The target is a DUF721 domain-containing protein from a Saprospiraceae bacterium. The site is a mostly helical surface, where methionines and leucines lie among charged side chains.

Target sequence: MSKLFSSNEKTFKELMSELVKAPGIRRQYLKVVMKTTWEEEMGPLVVKYTKRLTINKGTLTVSVSSAPLRQELMFNKVKIIEMMNKAFGEELVKEVVIA

The binder, a 126-residue nanobody, began as: QVQLVESGGGLVQAGGSLRLSCAASGRNFWVYSIGWFRQAQGKEREFVATIAFIGNATYYTNSVKGRFTISRDDATNTVYLQMNSLKPEDTAIYYCAATRDYDGLPLTRPSDYDYWGQGTQVTVSS

Computed backbone of the complex, before any changes:
Amino acid sequence: MSKLFSSNEKTFKELMSELVKAPGIRRQYLKVVMKTTWEEEMGPLVVKYTKRLTINKGTLTVSVSSAPLRQELMFNKVKIIEMMNKAFGEELVKEVVIA
Amino acid sequence: QVQLVESGGGLVQAGGSLRLSCAASGRNFWVYSIGWFRQAQGKEREFVATIAFIGNATYYTNSVKGRFTISRDDATNTVYLQMNSLKPEDTAIYYCAATRDYDGLPLTRPSDYDYWGQGTQVTVSS
Repeated sequence: MSKLFSSNEKTFKELMSELVKAPGIRRQYLKVVMKTTWEEEMGPLVVKYTKRLTINKGTLTVSVSSAPLRQELMFNKVKIIEMMNKAFGEELVKEVVIA
Repeated sequence: QVQLVESGGGLVQAGGSLRLSCAASGRNFWVYSIGWFRQAQGKEREFVATIAFIGNATYYTNSVKGRFTISRDDATNTVYLQMNSLKPEDTAIYYCAATRDYDGLPLTRPSDYDYWGQGTQVTVSS
């Protein structure tokens, strides 16, 4: 992200890090990180079959339109948890539900 | 995003065995489908075997069925090609390749794969 503010040399990443602490912004930030991480780490095929990706109170729900993919994701829930928490920088995901 | 390094090639007598390794570096190796290809001198790169991300389904070219076995170890980010009953016509440079763009079709063409290793030479003497 370019520097949008004239006298401030902060990058977009630095600005987002500061904003995540503000009331009401954290949930939106986590949604962006979740979606971006899924797309970058899982690749285009998995993304094609992902219908919905949501997080609520520590539960990540992944809805997919492929039964073989659903089964594969179910066998790898721990890897999904580790991947997401690494991207968040904290242990936010406690469980994964594959639908 | 993934880098692949093959090893385990060498010189072996006909009827012998070799195990090739494809070590992958990068994140989330478990979501990649991995294939082995080979290229004999003066010939085009040809499909040998593939192991899919989903279900670890395997597929082999007919000339190696029953002799070669592909397997993967996601804990060490490594794919193996166990080659038994080797024949002189198996002599080639063997390449491993990786993709996350699997759409349920057999991954038997070089154009199906996005990432490639440098190759390892297998020479089978008569």

Residues are numbered sequentially along each chain, not by an antibody scheme. All structures and effects on binding were computed, and none was tested experimentally.

At the start, the binder's CDR1 loop laid Trp30 against the target's Met42, Leu73, Asn76, Lys79 and Ile80, while Arg27 and Asn28 engaged target Glu41. In CDR2, Phe53 and Ile54 met target Leu69. In CDR3, Arg100 reached the target's backbone at Glu40 and Glu41. Each round changed the template, meaning the best design so far.

Round 1 tested L105S, and predicted binding was on par with the template's. Neither leucine nor serine at this CDR3 position kept a steady contact with the target, so there was apparently little to gain or lose. The template stayed.

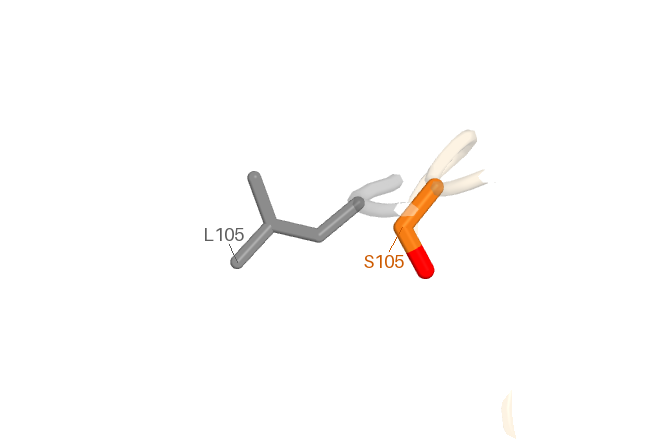
L105S, with the old side chain gray and the new one orange; target residues, blue in close-ups, are too distant to appear here. Dashes in these pictures mark polar contacts in a single prediction; the text counts only contacts that most of the models share.

With G55R in place in round 2, the binder was predicted to outperform the template. This CDR2 position kept its backbone hydrogen bond to target Glu72, and the arginine added packing against target Pro68. In CDR3, Arg100 gained a backbone-to-backbone hydrogen bond with target Leu45, and Asp101 settled against target Pro44, so the benefit may have been spread across the interface. G55R was carried forward.

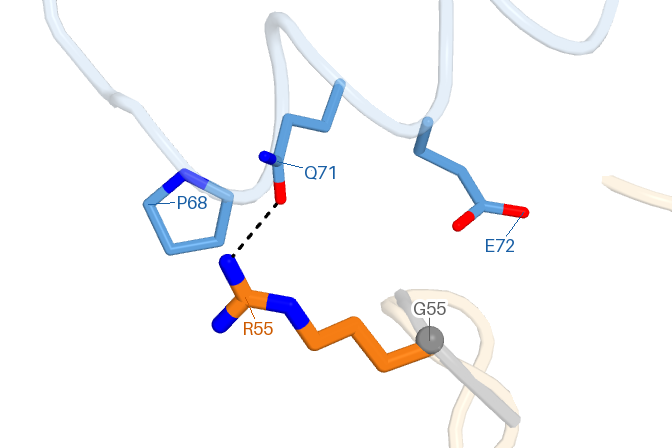
G55R beside target Pro68, Gln71 and Glu72.

In round 3, the R27N+R55Y+R100Y variant's modeled binding fell far below the template's. The changes removed the arginines that had met target Glu41, Pro68 and the backbone around Glu40. No reliable bound arrangement emerged, and the loss could not be pinned on any one change.

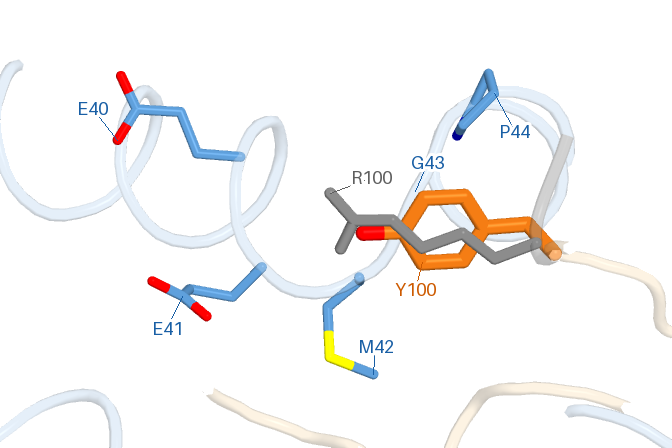
R100Y beside target Glu40 through Pro44.

Round 4 tested R100V alone, and predicted binding was far weaker than the template's. Arg100 had hydrogen-bonded to the backbone of target Glu40 and Glu41 while lying across Met42 and Gly43. Valine's short, branched side chain cannot donate such bonds, which may be part of why the binder could no longer be placed with confidence.

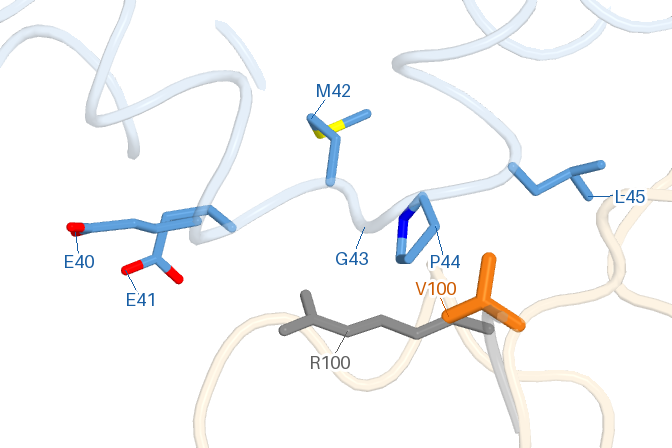
R100V laid onto the template's pose, beside target Glu40 through Leu45.

With R100K in round 5, the binder was predicted to underperform the template. Lysine kept the hydrogen bond to target Glu40 and the packing on Gly43, but lost Glu41, Met42 and Leu45. Elsewhere, binder Ile54 left target Leu69, and binder Asp103 lost its salt bridge to Lys48 and hydrogen bond to Tyr49. Positive charge alone apparently could not replace arginine's broad, hydrogen-bonding tip.

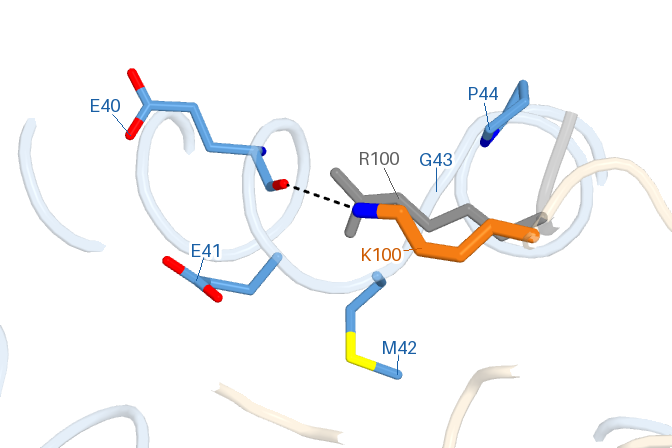
R100K beside target Glu40 through Pro44.

In round 6, the R27H+F53L+R100H variant's computed binding trailed the template's by a wide margin. Histidine is shorter than arginine and mostly neutral, so it probably served the area around target Glu41 poorly. Leucine also replaced the ring that had rested on target Val46, Leu69 and Glu72. There was no dependable pose in which to inspect these effects.

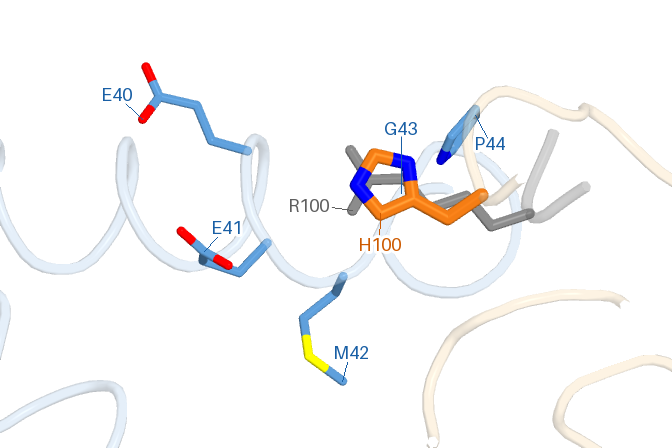
R100H beside target Glu40 through Pro44.

Round 7 tested I54L+R55G+D103A, and expected binding was far weaker than the template's, with no trustworthy placement. The changes reshaped the side chain on target Pro68 and Leu69, undid round 2, and removed the carboxylate paired with target Lys48. Glycine at 55 had already fared worse than arginine, but the other changes' shares were unknown.

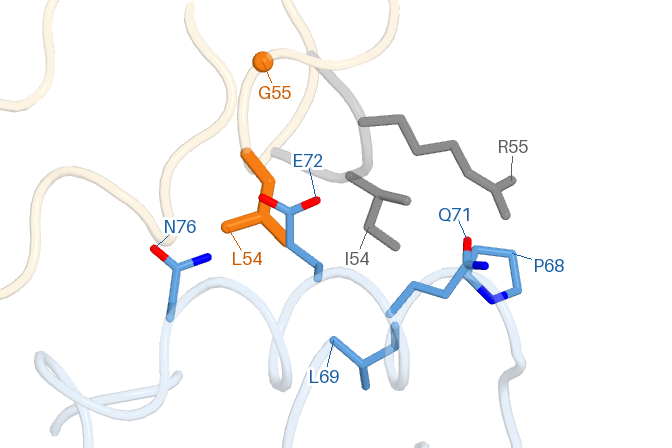
I54L+R55G laid onto the template's pose, near target Pro68, Leu69 and Glu72.

With R55N in round 8, the binder roughly matched the template in predicted binding. Asparagine kept the backbone hydrogen bond to target Glu72 and gave up the packing on Pro68. That suggests neither this packing nor the positive charge was essential, and that replacing flexible glycine may have been what helped. Arg55 stayed.

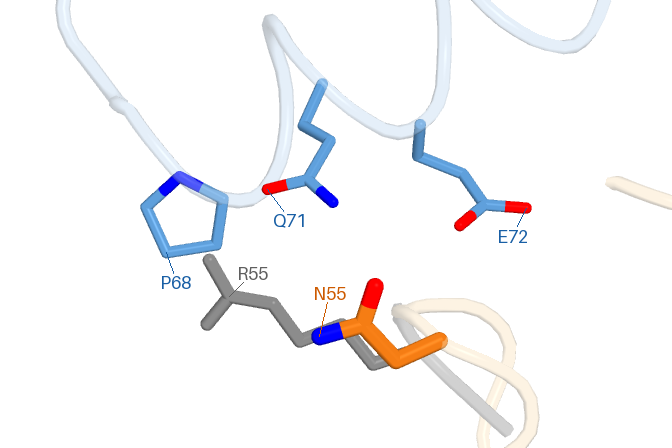
R55N beside target Pro68, Gln71 and Glu72.

In round 9, the R27H+F53L+D103E variant's modeled binding greatly underperformed the template's. Glutamate preserved the charge facing target Lys48 but lengthened the side chain, while the arginine paired with target Glu41 and the ring on Leu69 were both replaced. Any of these could explain the lack of a convincing complex.

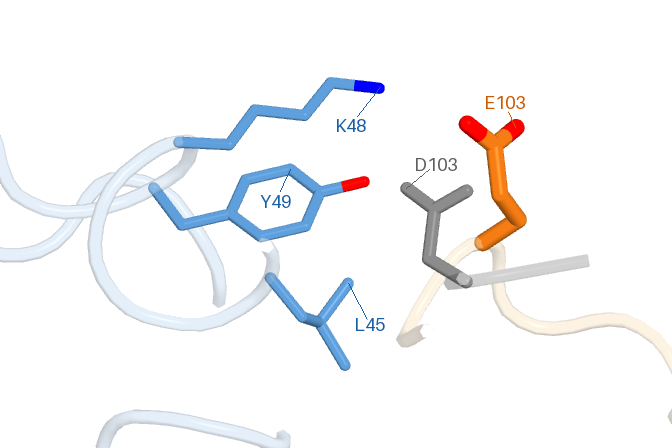
D103E laid onto the template's pose, beside target Leu45, Lys48 and Tyr49.

Round 10 tested F53L+R55L+D103L, and predicted binding was far weaker than the template's. Leucine at 103 could not reproduce aspartate's polar bonds to target Lys48 and Tyr49, and both altered CDR2 residues had touched the helix carrying target Glu72. The pose was too uncertain to show what the leucines did instead.

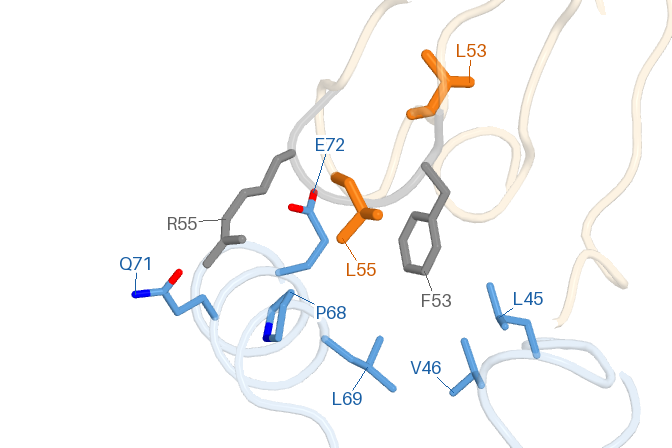
F53L+R55L laid onto the template's pose, near target Val46, Pro68, Leu69 and Glu72.

With W30N in round 11, the binder was predicted to fall far short of the template. Tryptophan's large ring system had spanned target Met42, Leu73, Asn76, Lys79 and Ile80. Small, polar asparagine presumably could not cover that largely greasy patch, and this single change left the binder without a reliable pose.

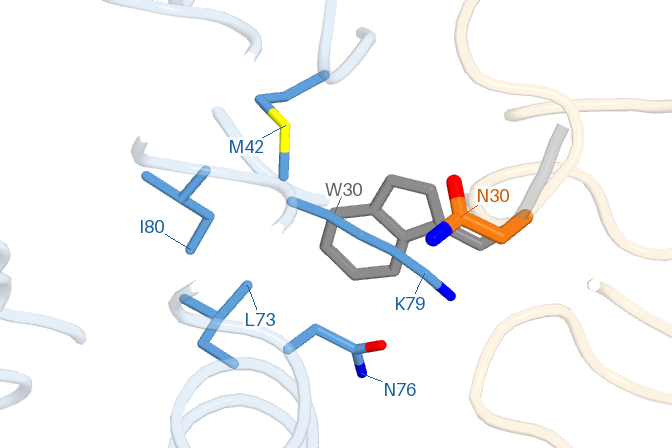
W30N laid onto the template's pose, among target Met42, Leu73, Asn76, Lys79 and Ile80.

In round 12, the R100N+Y102A+P106R variant's computed binding outperformed the template's. Of arginine's contacts, Asn100 kept only the backbone-to-backbone bond with target Leu45. Further along CDR3, residue 102 still just grazed Leu45, and 106 still had no lasting contact.

The gains appeared elsewhere: binder Asn28 bonded to the backbone of target Glu41, Ile54 met target Glu72, and Asp103 packed against target Tyr49. The loops may have seated differently, though no single change could be credited. Arg100 was evidently replaceable in this company, and all three changes entered the template.

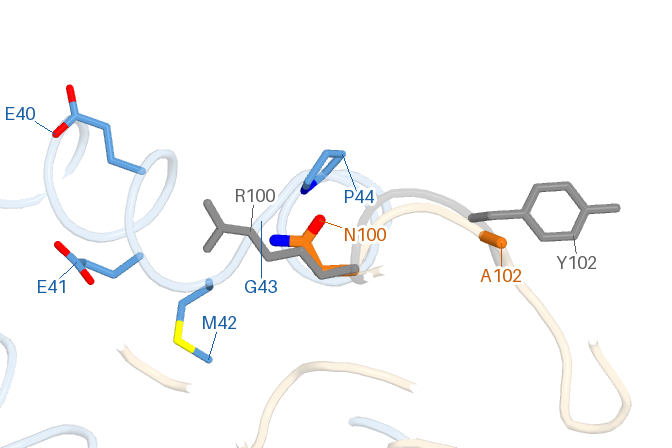
R100N+Y102A beside target Glu40 through Pro44.

Round 13 tested I34V+L105S+D112E, and predicted binding was stronger than the template's. None of these positions, 34 in CDR1 and the others in CDR3, steadily touched the target before or after. The new Asn28 and Ile54 contacts disappeared, as did Arg27's packing on target Glu41, and binder Arg106 came near the like-charged target Lys48. The contacts do not explain the improvement. All three changes were kept.

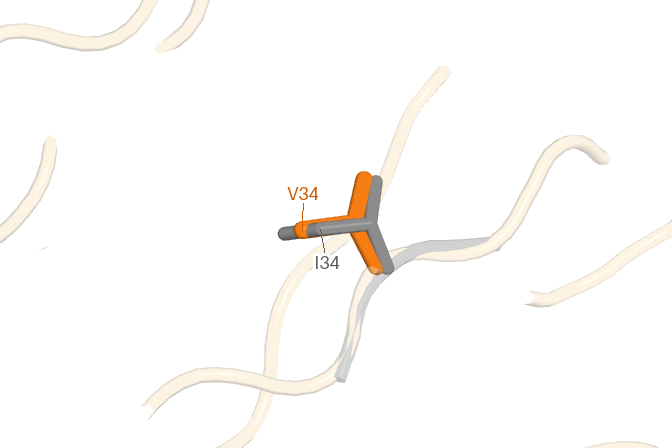
I34V, with no target residue near enough to draw.

With F53T+N100L+D101S in round 14, the binder was expected to do far worse than the template. Threonine offered much less surface than phenylalanine for target Val46 and Leu69, and the CDR3 changes altered the residues lying against target Pro44 and Leu45. Either region might account for the absence of a credible pose.

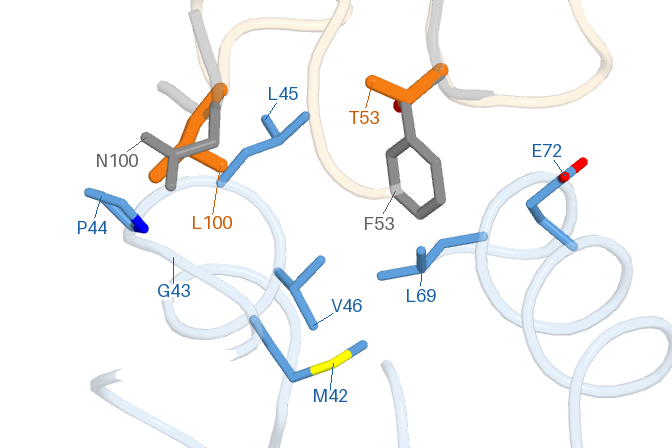
F53T+N100L laid onto the template's pose, near target Pro44, Leu45, Val46 and Leu69.

In round 15, the N28A+F53L+R55S variant's modeled binding lagged far behind the template's. Alanine lacked the amide with which Asn28 could bond to target Glu41, and smaller side chains replaced those on target Leu69 and Pro68. The new contacts could not be established.

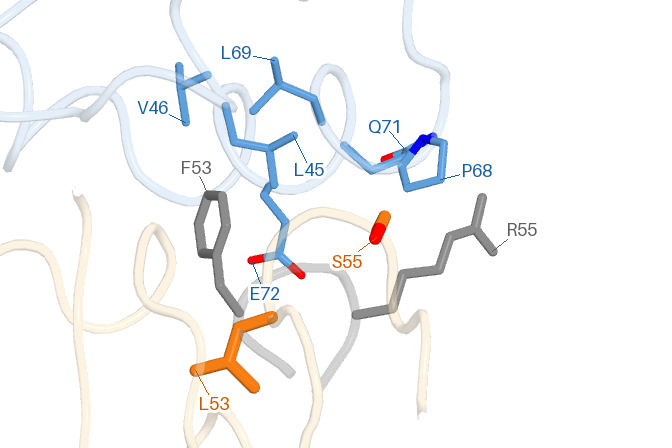
F53L+R55S near target Val46, Pro68, Leu69 and Glu72.

Round 16 tested N28I+F53M+I54L, and predicted binding was far weaker than the template's, again without a secure placement. Positions 53 and 54 stayed hydrophobic but changed shape, while target Glu41 lost a polar partner at 28. Poorer fit, lost hydrogen bonding or both may have been responsible.

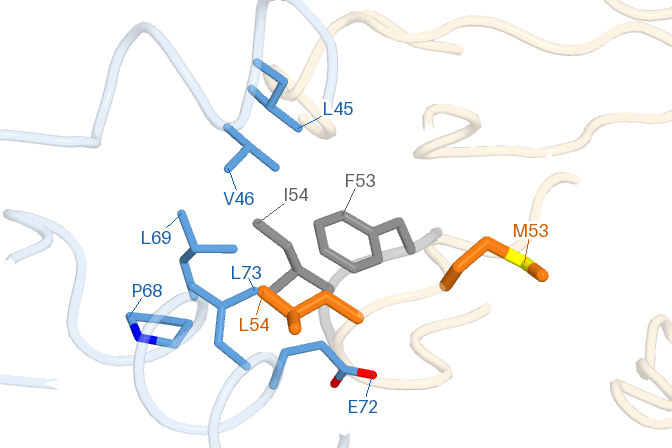
F53M+I54L laid onto the template's pose, near target Val46, Pro68, Leu69 and Glu72.

The best design came from round 13 and carried I34V+G55R+R100N+Y102A+L105S+P106R+D112E. It was predicted to bind far better than the starting nanobody, with a confidently modeled interface.

Final sequence: QVQLVESGGGLVQAGGSLRLSCAASGRNFWVYSVGWFRQAQGKEREFVATIAFIRNATYYTNSVKGRFTISRDDATNTVYLQMNSLKPEDTAIYYCAATNDADGSRLTRPSEYDYWGQGTQVTVSS

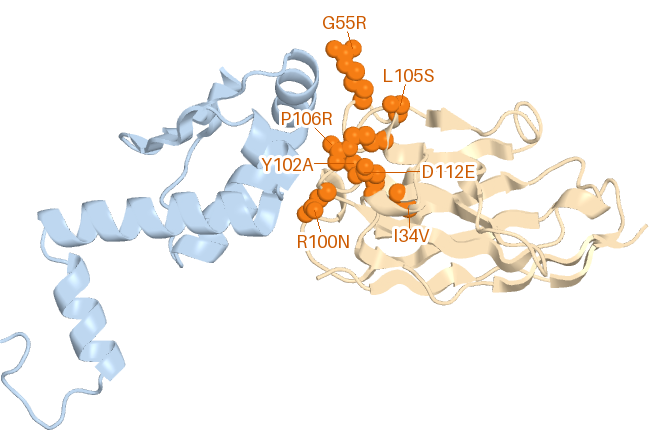
The final complex, with the target pale blue, the binder pale orange and side chains that differ from the start as orange spheres.

For this target, the predictions favor a large aromatic side chain at binder position 30, covering the patch around target Met42, Leu73 and Ile80. They also favor keeping Phe53 and Ile54 against target Leu69, Arg27 and Asn28 as polar partners for target Glu41, and Asp101 and Asp103 by target Pro44 and Leu45. The evidence for those six comes only from combined changes, although every variant that replaced Phe53 fared far worse.

At binder position 55, arginine or asparagine looks preferable to glycine, with the backbone bond to target Glu72 intact. At 100, the favored designs held the backbone bond to target Leu45, using arginine or, alongside Ala102 and Arg106, asparagine. Val34, Ser105 and Glu112 helped as a group without steady contacts of their own. The predictions argue against a small polar residue at 30, valine or lysine at 100, and replacing several of the main contact residues at once.